Antibody variants against a DpnD/PcfM-like protein

The target is a DpnD/PcfM-like protein from Butyrivibrio: MATAKVNAKIELQFGDKAINEEQLISMAKNAYGKKDIKNLDIYVKPEESKAYYVVNNDITGNFDL

The starting antibody Fv, numbered sequentially along each chain, is: VH: QVQLVESGGGVVKPGGSLRVSCVVSGFDFSEKAMHWVRQAPGKGLEWVSSIQYDGDYTNYAESVKGRFTISRDNAKNSLYLQMNSLRAEDTAVYYCARLPPFFKLPGGGAPWGQGTLVTVSS VL: QAVVTQPPSVSGAPGQRVIISCTGSGSNFGDFLFVHWYQQLPGTAPKLLIYGDNKRPSGVPDRFSGSKSGTSASLAITGLQAEDEADYYCQSEDSNNVYVFGGGTKLTVL

All structures and outcomes here are computed predictions, not measurements.

What happens with VH K104→G + VL S95→G? The lysine, in CDR-H3, forms a salt bridge with target D41, hydrogen-bonds to target N57 and lies against target V54. The serine, in CDR-L3, bonds to target N62 through its backbone. The variant ranks far worse than the starting design, and its position on the target cannot be predicted reliably. Glycine removes the lysine's charge and reach and may loosen both loops, though the two effects cannot be separated.

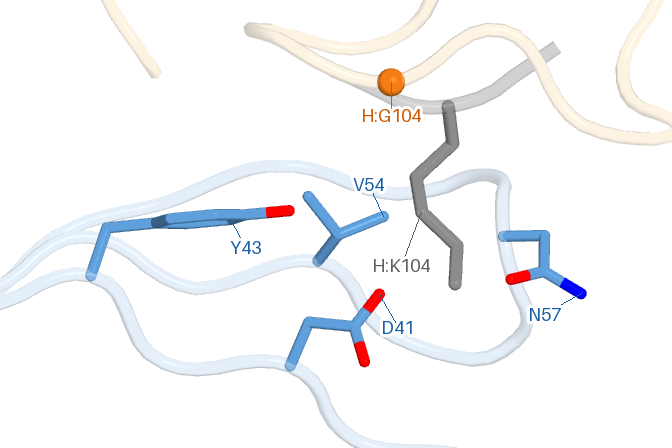
VH K104→G near target D41, Y43, V54 and N57, with the old side chain in gray, the new one in orange and target residues in blue. Here and below, any dashes link polar atoms that lie close in one sampled model; the discussion ignores those that don't recur across predictions.

How does VH P101→E fare? This CDR-H3 proline rests against target D58. The result is far worse than the start, with no dependable placement of the antibody. Glutamate would bring a negative charge next to an aspartate, and the loop also loses a ring that probably holds its shape.

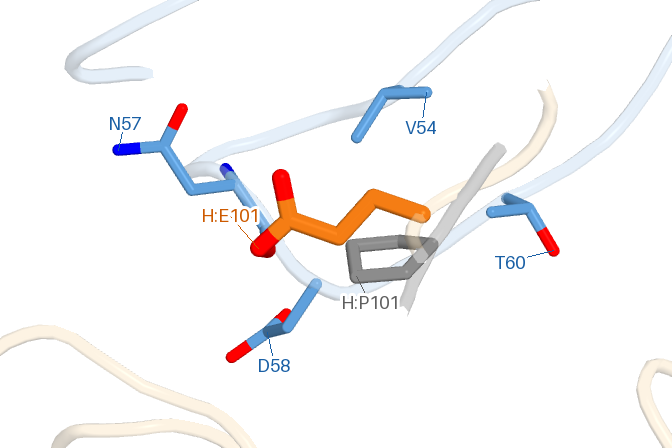
VH P101→E beside target V54, N57, D58 and T60.

What about VH F102→H + VL L33→P? The CDR-H3 phenylalanine covers target Y52, Y53, V54 and T60, while the CDR-L1 leucine touches target Y52. Together the substitutions rank worse, and the predicted complex is too uncertain to show new contacts. Histidine may be too polar for this patch, or proline may reshape its loop. The starting design remains in place.

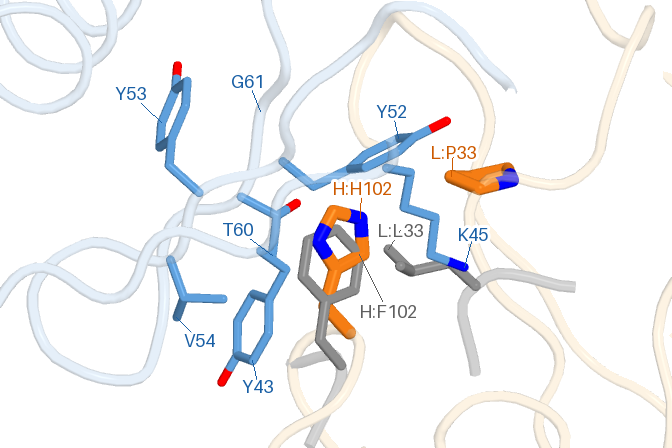
VH F102→H + VL L33→P with target Y43, K45, Y52, Y53, V54, T60 and G61.

Where does VH A33→T + VH Y57→E lead? The alanine, in CDR-H1, bonds to target D58 through its backbone, and the CDR-H2 tyrosine has no lasting contact. This variant ranks better and becomes the best design so far. The threonine keeps the backbone bond and adds one from its hydroxyl to target D58, while the glutamate stays clear of the target. Nearby, VH R98 gains a bond to the backbone of target N57 and VH F102 reaches target G61, although VH K104 no longer presses against target N57. A small hydrogen-bond donor beside the aspartate is a plausible explanation, but neither substitution is tested alone.

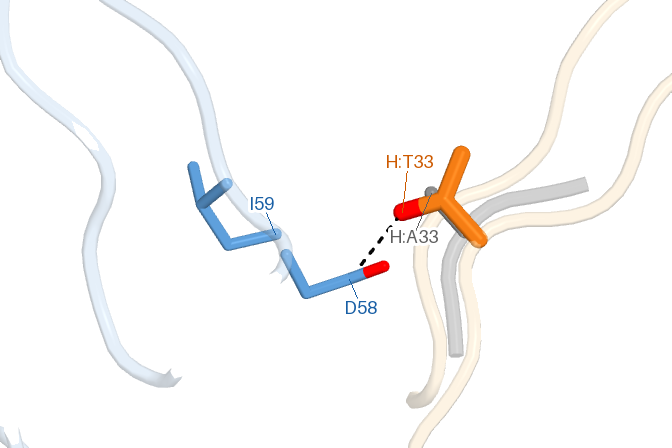
VH A33→T next to target D58 and I59.

What does VH D28→T do? This CDR-H1 aspartate makes no consistent contact with the target. The ranking is about the same, and the substitution is not kept. Threonine makes no contact either, and the bond from VH R98 to target N57 disappears at little apparent cost.

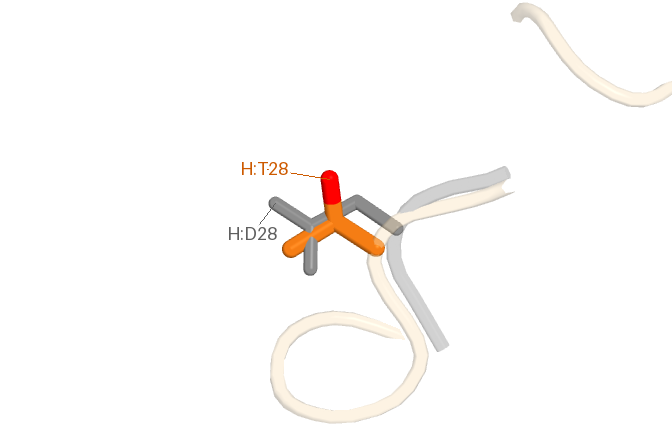
VH D28→T, with no target residue near enough to be drawn.

How does VH T33→N + VL F32→L compare? The threonine holds target D58 through both backbone and side chain, whereas the CDR-L1 phenylalanine has no regular partner on the target. The pair ranks far worse than the best design so far and yields no trustworthy complex. Disturbing the fit around target D58 is the likelier cause, although the leucine could affect its own loop.

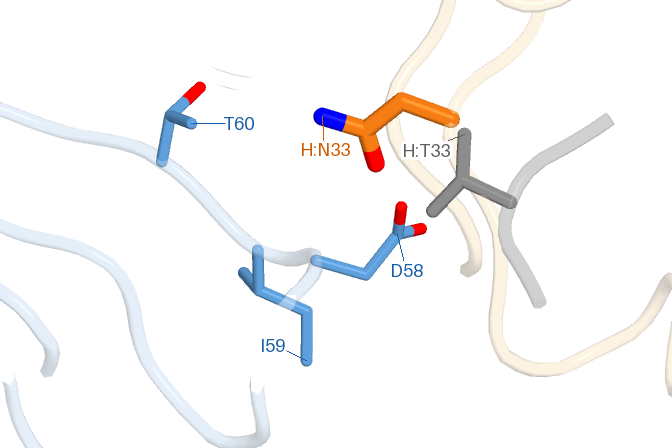
VH T33→N near target D58, I59 and T60.

What comes of VL L33→P by itself? In the best design so far, this leucine lies against target Y52. The variant ranks better, so the proline is carried forward. It still touches target Y52, its backbone now bonds to target K45, and VL E93 settles against target T60. Proline may hold CDR-L1 in a shape that presents its backbone to the lysine. This points to histidine as the problem in the earlier pairing, though that involved a different parent design.

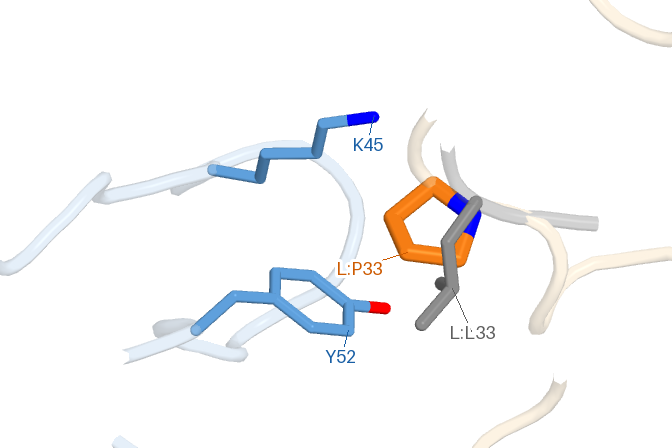
VL L33→P with target K45 and Y52.

What is the effect of VH F102→L + VL P33→M? The phenylalanine spans target Y52, V54, T60 and G61, and the proline contacts target K45 and Y52. The ranking gets worse. Leucine retains only target Y52 and T60, while methionine keeps the proline's contacts and reaches target N62. VH F103 and VL F34 gain contacts, but VL E93 and VL N97 each lose one with target T60. A smaller, nonaromatic side chain probably covers the strands less well, though the loss of proline's rigidity may also count.

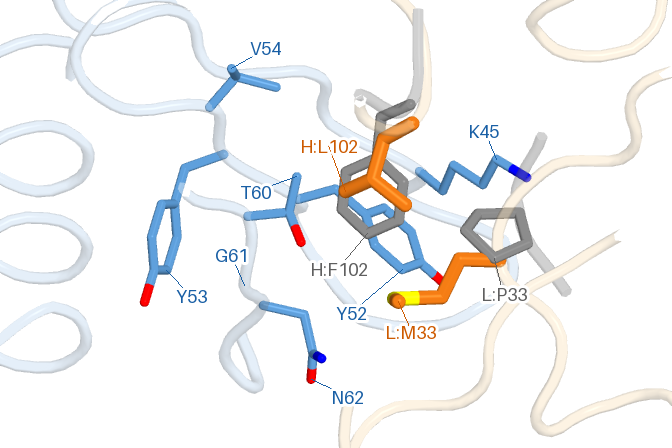
VH F102→L + VL P33→M among target K45, Y52, Y53, V54, T60, G61 and N62.

How about VH D54→Y + VL G30→V? The CDR-H2 aspartate forms a salt bridge with target K34, and the CDR-L1 glycine only grazes target E48 and Y52. There is no real change in rank, and neither substitution is retained. The tyrosine gives up the salt bridge but lies against target D36 and bonds to it, while valine remains at the fringe. VH Y53 picks up target N56 and D58, and VL F34 picks up target K45. These gains may simply offset the lost charge pair.

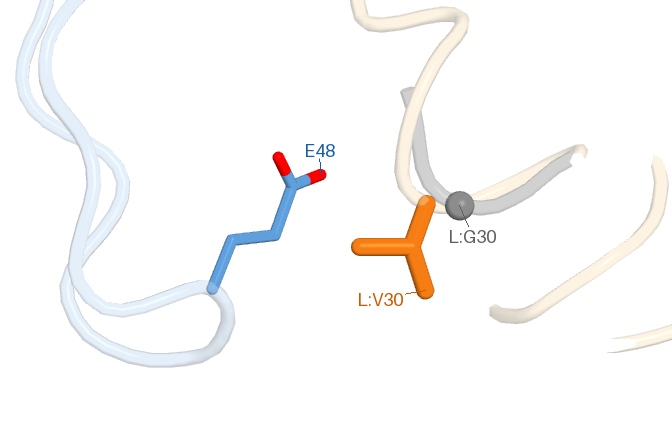
VL G30→V near target E48.

What follows from VL S95→D? The serine's contact is its backbone bond to target N62. This variant ranks level with the best design so far and is set aside. Aspartate preserves the bond and adds a salt bridge to target K50, but VL P33 loses its bond to target K45 and VL E93 fits less closely against target T60. The new charge pair may only compensate for those losses.

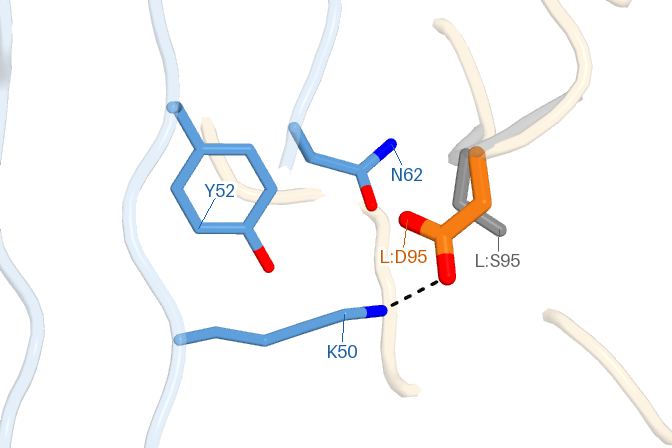
VL S95→D with target K50, Y52 and N62.

How does VH T33→N do on its own? The threonine again starts with backbone and hydroxyl bonds to target D58. The design ranks far worse. Asparagine keeps the backbone bond, touches target D58 and bonds to that residue's backbone, so the number of contacts does not explain the drop. The site may need a compact side chain, with threonine's hydroxyl placed in a way that a longer amide cannot copy.

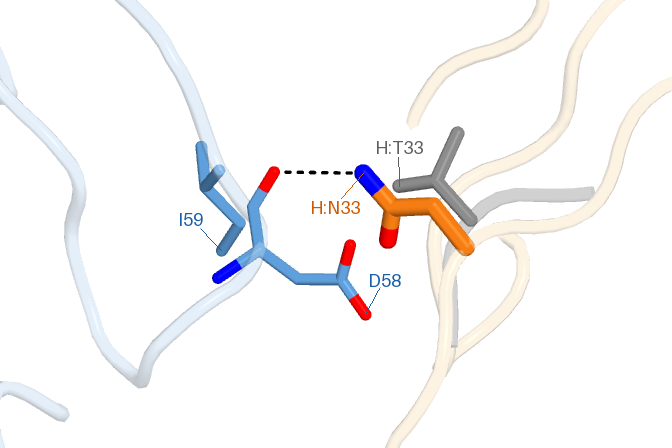
VH T33→N beside target D58 and I59.

What happens with VH T33→Y + VL F34→L? The threonine bonds to target D58, and the CDR-L1 phenylalanine sits against target Y43 and Y52. This pair ranks far worse, leaving the antibody's placement uncertain. Tyrosine may crowd a site that already disfavors asparagine, and leucine removes a ring that contacts the target's tyrosines. Either could be responsible.

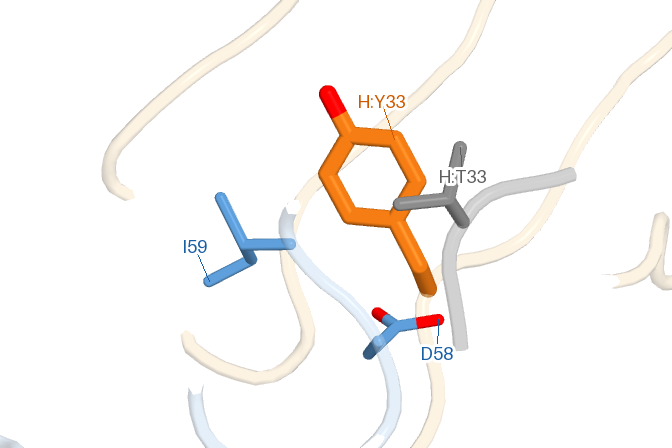
VH T33→Y near target D58 and I59.

Where does VH F103→W + VL G30→S rank? The CDR-H3 phenylalanine touches target D41, Y43 and V54, while the glycine just brushes target E48 and Y52. It ranks better, and both substitutions enter the best design so far. Tryptophan keeps the old contacts and extends to target I42, Y52 and Y53. Serine has no lasting contact, and VL F34 gains target K45. The broader ring probably covers more of the target's strands, although its contribution is not isolated from that of the serine.

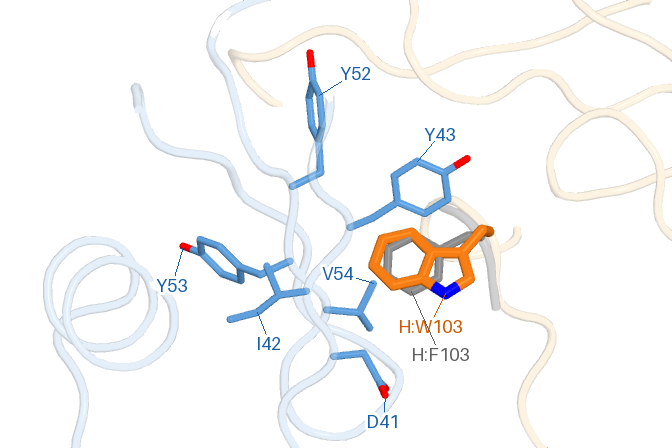
VH F103→W with target D41, I42, Y43, Y52, Y53 and V54.

What does VH F102→H do alone? The phenylalanine lies across target Y52, V54, T60 and G61. The substitution ranks worse. Histidine still touches target Y52, V54 and T60, and it bonds to the backbone of target G61. That bond apparently does not make up for a smaller, more polar ring. Along with the leucine variant, this suggests a preference for a large, nonpolar aromatic side chain.

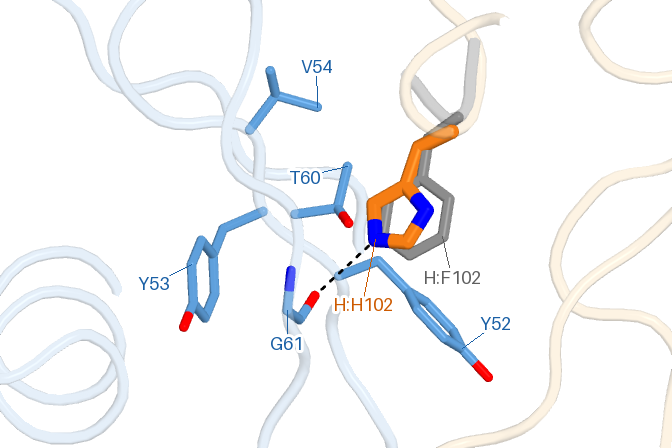
VH F102→H with target Y52, Y53, V54, T60 and G61.

How does VH P101→R + VL Y99→W turn out? The proline rests on target V54 and D58, and the CDR-L3 tyrosine makes only glancing contact with target T60. The variant ranks worse. Arginine touches and bonds to target T60 and D58, the latter through the target's backbone, while tryptophan makes no consistent contact. Meanwhile VH R98 loses its bond to target N57 and its salt bridge with target D58, and VL N97 loses a bond to target T60. The tryptophan may contribute, but since glutamate also ranks worse at VH 101, proline's compact shape may matter more than charge.

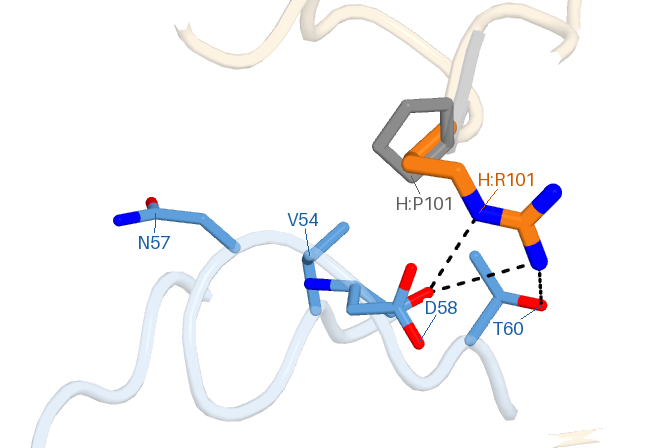
VH P101→R with target V54, N57, D58 and T60.

The best design overall carries VH A33→T + VH Y57→E + VH F103→W + VL G30→S + VL L33→P. It ranks far better than the start, and its interface is predicted with confidence.

Its sequence is: VH: QVQLVESGGGVVKPGGSLRVSCVVSGFDFSEKTMHWVRQAPGKGLEWVSSIQYDGDETNYAESVKGRFTISRDNAKNSLYLQMNSLRAEDTAVYYCARLPPFWKLPGGGAPWGQGTLVTVSS VL: QAVVTQPPSVSGAPGQRVIISCTGSGSNFSDFPFVHWYQQLPGTAPKLLIYGDNKRPSGVPDRFSGSKSGTSASLAITGLQAEDEADYYCQSEDSNNVYVFGGGTKLTVL

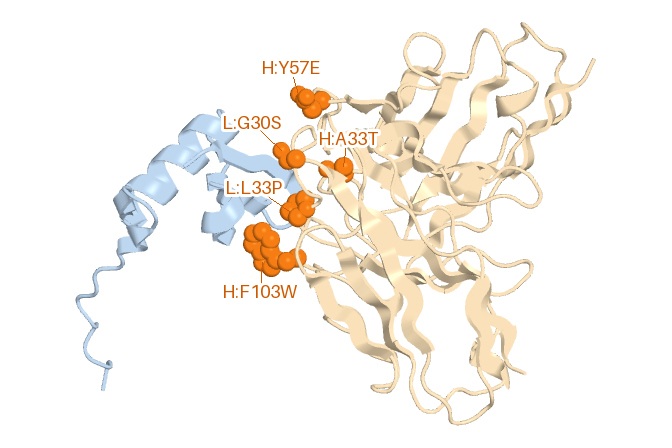
The whole final complex, with the target in pale blue, the binder in pale orange and the side chains that differ from the start as orange spheres.

For this target, the predictions favor large aromatic side chains over the strands bearing Y43, Y52 and V54, supplied by VH F102 and VH W103, with VL F34 alongside. Around target D58, they favor compact residues: threonine at VH 33 and proline at VH 101. Proline is also preferred at VL 33, beside target K45 and Y52. The favored design retains the salt bridges from VH K104 to target D41 and from VH R98 to target D58, along with the bonds from VL E93 and VL N97 to target T60, though none of these is tested alone.

The predictions argue against bulkier residues at VH 33, long charged ones at VH 101, smaller or more polar ones at VH 102, and glycines at VH 104 and VL 95 together. The substitutions tried at VH 28 and VH 54, and aspartate at VL 95, offer no clear gain. An added hydrogen bond or salt bridge does not reliably improve predicted binding, especially when neighboring contacts are lost in exchange.